A helical minibinder on ribosomal protein uL23

The binder covers a surface of bacterial uL23, a protein of the large ribosomal subunit, where helices, strands and loops come together. Much of this surface is nonpolar or aromatic, with charged side chains and exposed backbone groups around it. All structures and outcomes described here are computed, and none comes from an experiment.

Target sequence: MRDPHDIIIRPLLTEKTYGMMQDKRYTFKVAVDANKYQIKDAVEKIFDVKVKQVNTMNMRGKVKRMGANVGRRPNWKKAIVTLTSDSKAIQFFEGM

Starting binder, 63 residues: DDEEDREFIKRILQAIRAFQNGKITREEFIRYVQRYFIRYADKVPDEVFRRVFYLTMAVLKNQ

Predicted structure:
Amino acid sequence: MRDPHDIIIRPLLTEKTYGMMQDKRYTFKVAVDANKYQIKDAVEKIFDVKVKQVNTMNMRGKVKRMGANVGRRPNWKKAIVTLTSDSKAIQFFEGM
Amino acid sequence: DDEEDREFIKRILQAIRAFQNGKITREEFIRYVQRYFIRYADKVPDEVFRRVFYLTMAVLKNQ
Repeated sequence: MRDPHDIIIRPLLTEKTYGMMQDKRYTFKVAVDANKYQIKDAVEKIFDVKVKQVNTMNMRGKVKRMGANVGRRPNWKKAIVTLTSDSKAIQFFEGM
Repeated sequence: DDEEDREFIKRILQAIRAFQNGKITREEFIRYVQRYFIRYADKVPDEVFRRVFYLTMAVLKNQ
């Protein structure tokens, strides 16, 4: 079984994503090849929570300029994970 | 560069030590580290962020 920590790369911490945490919705950068069932399993294992729903989005890397050249950051996958109403909140985000 | 990585790691480790030594509360610890995670989110490589994030999660889990 793939290591859950290789599936869930990091949380996305923005003003918008903090607002969603009040509704037990958490946003993560995840492995590009991970499906939502793998993401659900990984989140439940890492954070000891109950996941209701996972929504994924394939995100295009932002364009960056390097003088006369134009580069692009790698594509990545975003996951919005919604917990069940009876789940505990993820500990790192307590008090939000 | 490497200086921002070191500073991020240093600040989080200082907060962990303060929390484990009872010098700050759990709420103060969480609020403190959240500010640094937000500040450094776009300034450090994802691997550095990821490692420090999971270290912080482990510390919170043990309390």

Two binder helices form the starting interface. From helix 2, Q34 and F37 meet target F92, and I38 rests on target Y18. From helix 3, F49, F53, Y54 and M57 spread over a patch that includes target P11, I46, F47 and F92, while D46 forms salt bridges with target R10 and K29. Each variant makes one replacement in the best design so far and is compared with that design.

A41Q, in helix 2, outperforms the starting design in silico by a wide margin. Alanine offers only a backbone hydrogen bond to target R10. Glutamine bonds to R10 through its side chain, and also packs against target L13 and bonds to its backbone. An amide can both donate and accept hydrogen bonds, which probably suits this spot. Farther along the helix, binder Q34 gains a hydrogen bond to target Y18 and binder I30 settles against target E94. The replacement is carried forward.

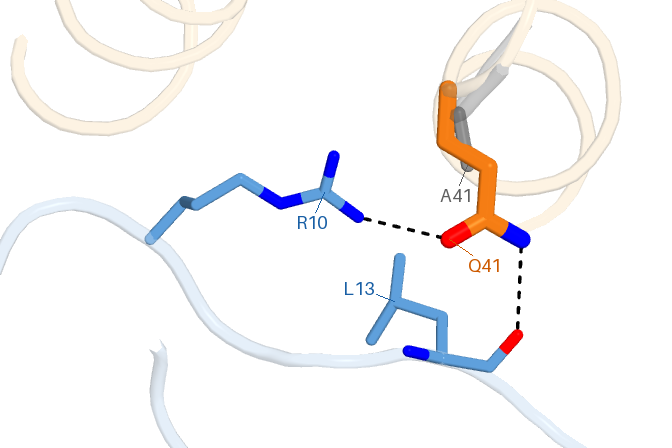
A41Q beside target R10 and L13, with the old side chain in gray, the new one in orange and target residues in blue. The close-ups each come from a single predicted structure, whose polar contacts are dashed; a bond that most other predictions lack is treated as absent in the text.

Q41R is predicted to be strongly damaging. Arginine preserves the contacts with target L13, but its hydrogen bond to target R10 comes from the binder backbone, as it did with alanine. The likely difficulty is that a positive side chain cannot accept a bond from another arginine and may be repelled by it. Binder Q34 also loses its bond to target Y18. Q41 stays.

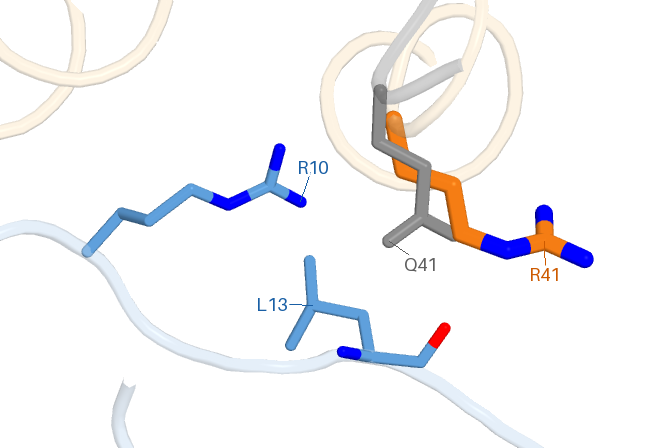
Q41R with target R10 and L13.

Q34M, in the middle of helix 2, is expected to hurt considerably. Glutamine links two parts of the target, with hydrogen bonds to Y18 and to the backbone of F92. Methionine packs against target L13, F92, F93 and M96 but makes neither bond, and binder I38 loses its contact with Y18. Nonpolar packing apparently cannot make up for the polar link, so Q34 is retained.

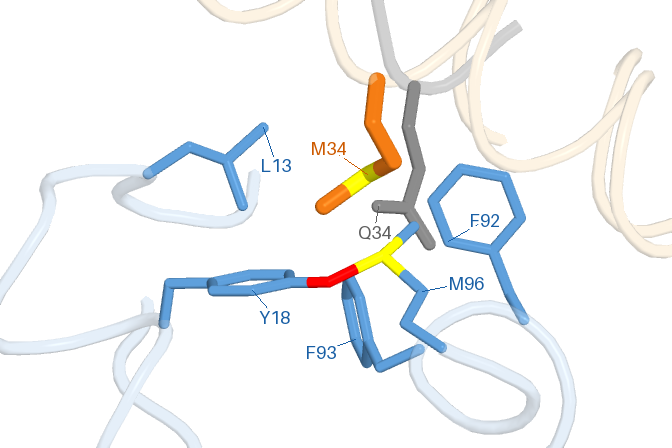
Q34M among target L13, Y18, F92, F93 and M96.

R50H, in helix 3, is predicted to be advantageous. Arginine forms a salt bridge with target D6, bonds to the backbone of target H5 and packs on target I9. Histidine gives up the salt bridge, packs on both H5 and I9, and bonds to the backbone of I9 instead. A compact ring may fit this edge of the site better than a long, flexible chain. The best design so far now carries A41Q+R50H.

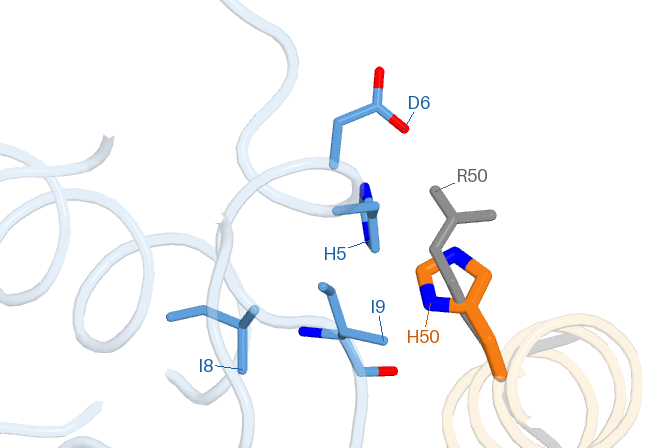
R50H near target H5, D6, I8 and I9.

At the neighboring position, F49M underperforms badly in silico. The phenylalanine ring lies across target R10, P11 and L13, whereas methionine reaches only R10. Binder F37 picks up contacts with P11 and L13, but binder Q41 no longer packs on L13. The broad, rigid ring seems to cover this stretch in a way that a slender side chain cannot, and it is kept.

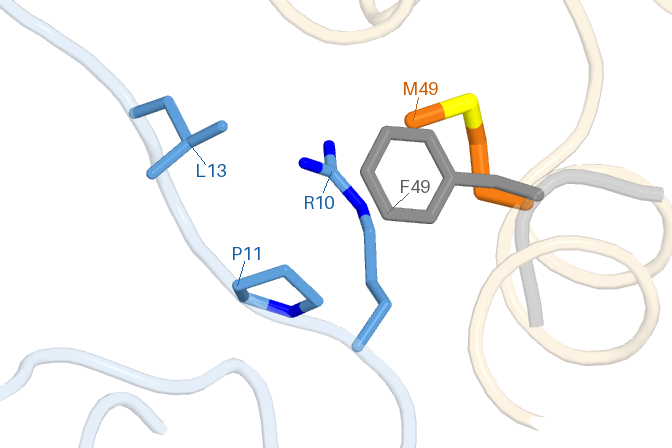
F49M with target R10, P11 and L13.

I30Q, in helix 2, is expected to hurt. Isoleucine packs against target E94, while glutamine leaves that residue and forms a hydrogen bond to the backbone of target Q91. The salt bridge between binder R26 and E94 disappears, as do the contacts of binder Q34 with target Y18. Isoleucine may help hold the target loop where these neighboring interactions can form, and it remains in place.

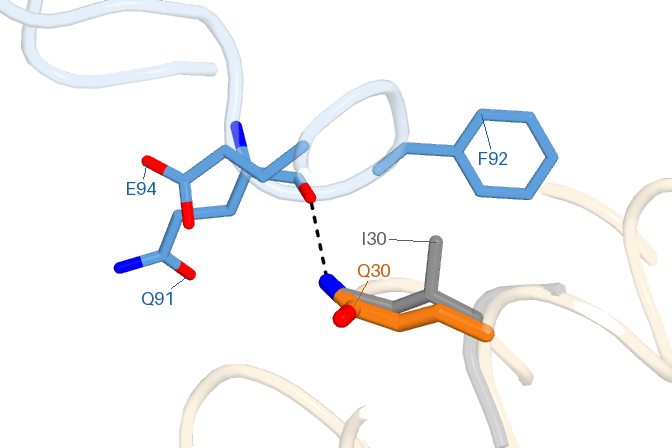
I30Q beside target Q91, F92 and E94.

For F53M, the predicted damage is severe. Phenylalanine sits at the center of the helix 3 face, touching target P11, F47 and F92, which lie far apart in sequence. With methionine, the binder has no reliable modelled position on the target, so its contacts cannot be described. The ring probably supplies a shape and bulk that hydrophobicity alone does not reproduce. The variant is set aside.

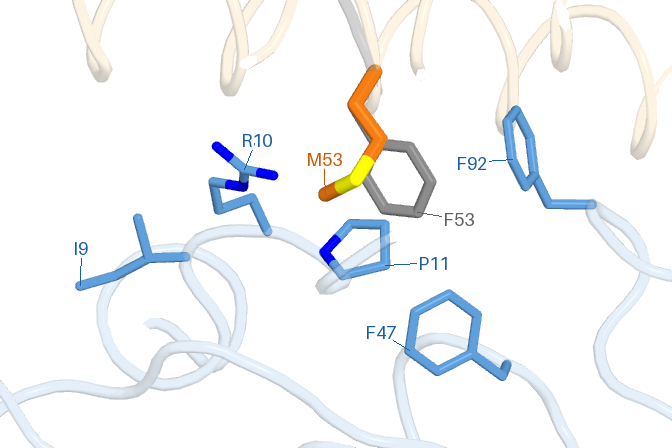
F53M, laid onto the earlier design's pose, with target I9, R10, P11, F47 and F92.

E27S is predicted to be tolerated, with essentially no change. Neither glutamate nor serine at this helix 2 position makes a lasting contact with the target, which plausibly explains why removing the charge matters so little. The replacement is not carried forward.

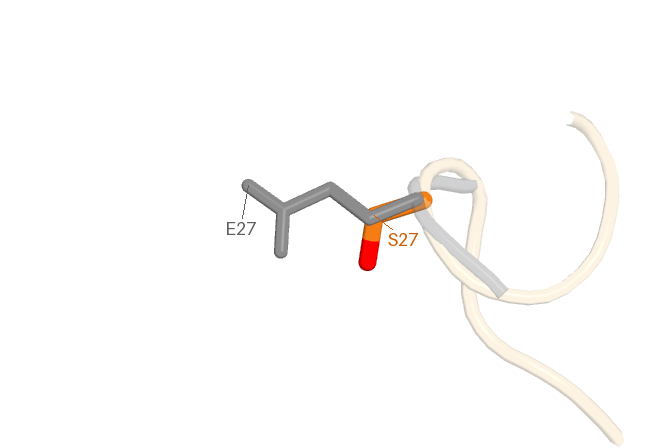
E27S, with no target residue close enough to be drawn.

Q34R falls far short of the best design so far in silico. Arginine keeps the hydrogen bond to the backbone of target F92, adds one to the backbone of E94 and packs on M96, but it abandons Y18. Binder R26 and I30 also lose their contacts with target E94. Both methionine and arginine thus give up the tyrosine, suggesting that glutamine's value lies in reaching Y18 and F92 together. Glutamine stays.

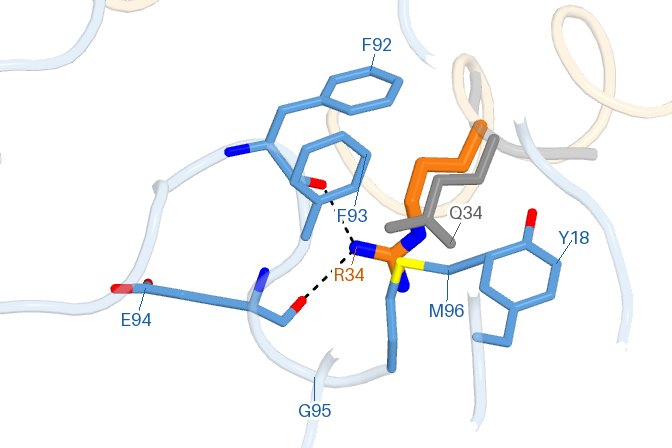
Q34R with target Y18 and the stretch from F92 to M96.

I30K is expected to hurt greatly. Lysine might seem a natural partner for target E94, yet in the model it bonds to that residue's backbone and forms no salt bridge. The packing supplied by isoleucine is gone, along with the bridge from binder R26 to E94 and the contacts of binder Q34 with target Y18. As with glutamine, a backbone bond appears to be a poor exchange, and I30 is kept.

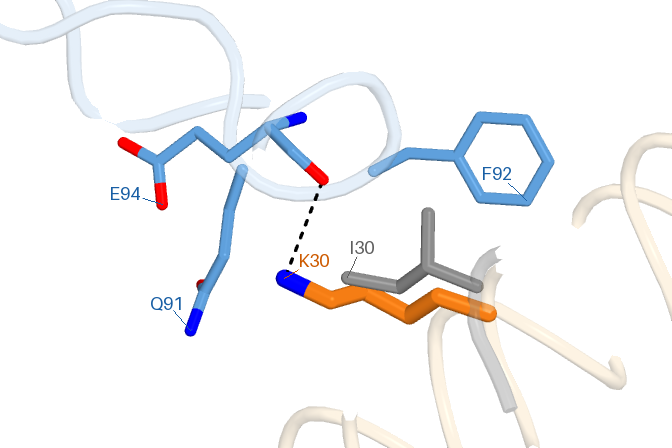
I30K next to target Q91, F92 and E94.

Y54N, in helix 3, is predicted to be highly damaging. Tyrosine packs on target H5 and I46 and forms a hydrogen bond to the backbone of I8. Asparagine contacts only H5, packing on it and bonding to its backbone. It is probably too short to reach the other partners. Contacts between helix 2 and target E94 and Y18 are lost as well, and the variant is dropped.

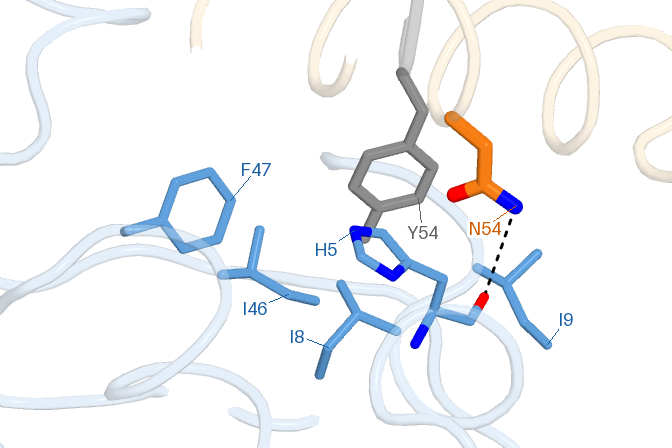
Y54N with target H5, I8, I9, I46 and F47.

V33A underperforms heavily in silico. Valine and alanine both merely graze target F92, so direct contacts do not explain the result. Elsewhere, binder R26 trades its salt bridge with target E94 for a hydrogen bond to Q91, and binder Q34 lets go of target Y18. Valine may support the placement of helix 2 through packing within the binder, although that is conjecture. V33 is retained.

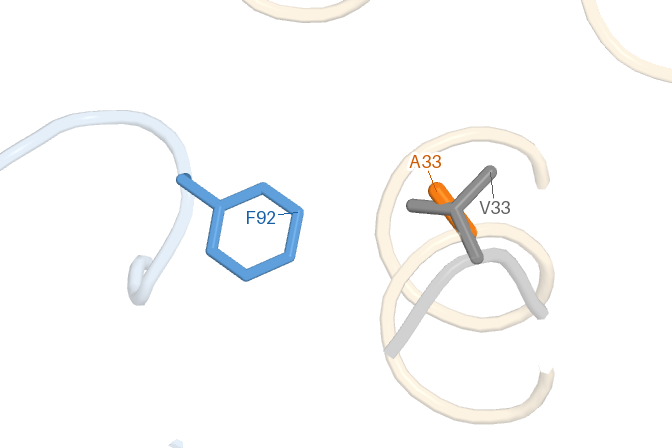
V33A near target F92.

F49E is expected to hurt substantially. Glutamate forms a salt bridge with target R10, as does binder D42, but the ring's contacts with target P11 and L13 vanish. Binder Q41 again stops packing on L13. Taken with the methionine variant, this suggests that position 49 needs to cover the nonpolar surface beyond R10, and that charge pairing is no substitute. The phenylalanine stays.

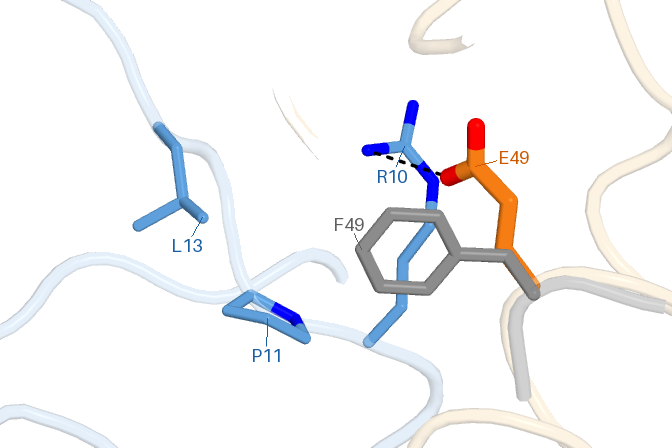
F49E beside target R10, P11 and L13.

The prediction for I30R is strongly damaging. Arginine packs on target F92 and bonds to the backbone of Q91, leaving E94 without the isoleucine contact. Once more, binder R26 loses target E94 and binder Q34 loses target Y18. Glutamine, lysine and arginine all share these losses, which points to a preference for a compact nonpolar side chain here. The replacement is not adopted.

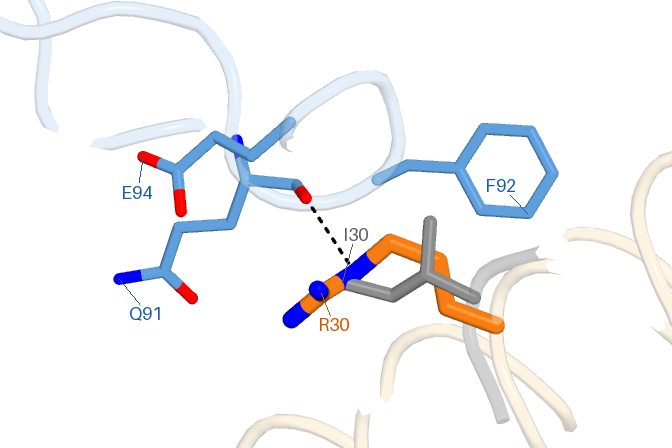
I30R with target Q91, F92 and E94.

F53V underperforms in silico to a large degree. Valine touches target P11, L13 and F92 but misses F47, and the binder shifts on the target. Binder Q34 loses its hydrogen bonds to target Y18 and the F92 backbone. A smaller side chain presumably leaves space that the binder moves to fill, at a cost to the other helix. F53 is kept.

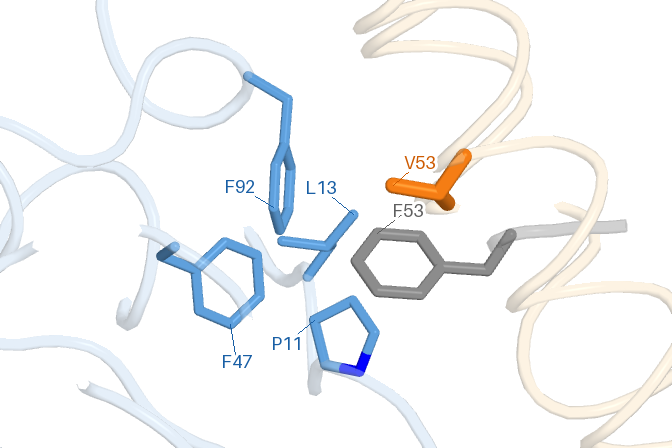
F53V among target P11, L13, F47 and F92.

F53R is expected to hurt severely. The modelled binder settles into no dependable arrangement with the target, so there are no new contacts to compare. Arginine would bring a charge into the nonpolar space among target P11, F47 and F92, and like methionine and valine it lacks the aromatic ring that seems to fit there. The best design so far is unchanged.

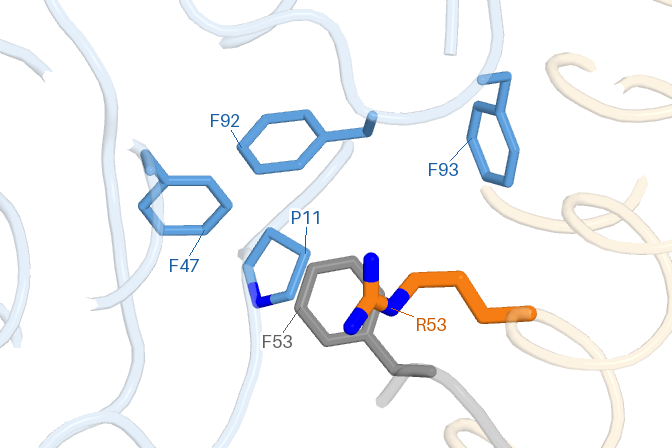
F53R with target P11, F47, F92 and F93.

Y54L is predicted to be very damaging. Leucine still packs on target H5, but it loses I46 and has no polar group to bond to the backbone of I8. Binder Q34 also parts from target Y18. Since neither a polar nor a nonpolar smaller residue serves, tyrosine's combination of reach, ring and hydroxyl is probably what matters. Y54 remains.

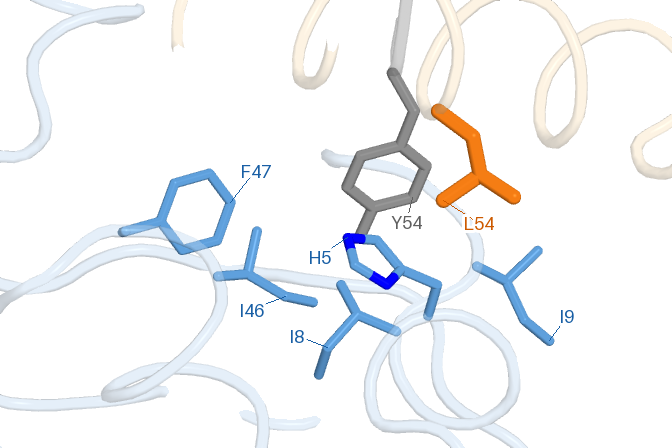
Y54L near target H5, I8, I9, I46 and F47.

The best design overall is A41Q+R50H. It far outperforms the starting design in silico, and its interface is predicted with confidence.

Final sequence: DDEEDREFIKRILQAIRAFQNGKITREEFIRYVQRYFIRYQDKVPDEVFHRVFYLTMAVLKNQ

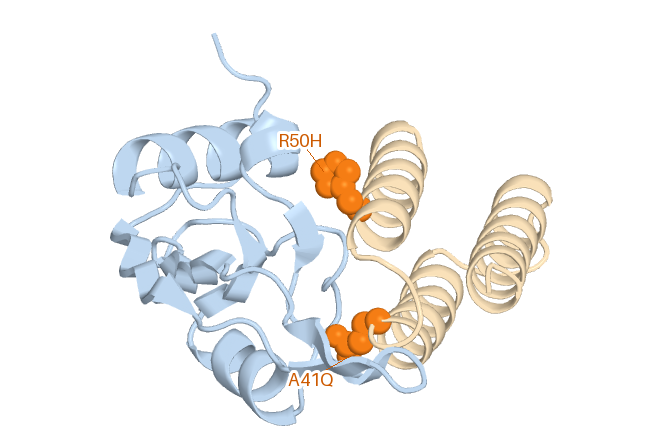
The whole final complex, with the target in pale blue, the binder in pale orange and the side chains that differ from the start as orange spheres.

On this target, the predictions favor an aromatic core on binder helix 3: F53 among target P11, F47 and F92, F49 across target R10, P11 and L13, and Y54 spanning target H5, I46 and the I8 backbone. Binder F37, T56 and M57 add packing on target F92, and binder D46 pairs with target R10 and K29, although these positions are not varied here.

Around that core, the predictions favor neutral polar side chains that both pack and form hydrogen bonds: binder Q41 at target R10 and L13, Q34 between target Y18 and F92, and H50 against target H5 and I9. Helix 2 also does best with nonpolar I30 against target E94, beside the salt bridge from binder R26, and with valine at position 33, while position 27 accepts serine. The changes to avoid are removing any of the three core rings, putting long polar side chains at position 30, giving up the link from position 34 to target Y18, and placing arginine at position 41 beside target R10. In these models, a new salt bridge or backbone bond does not repay the loss of a side chain that joins several parts of the target.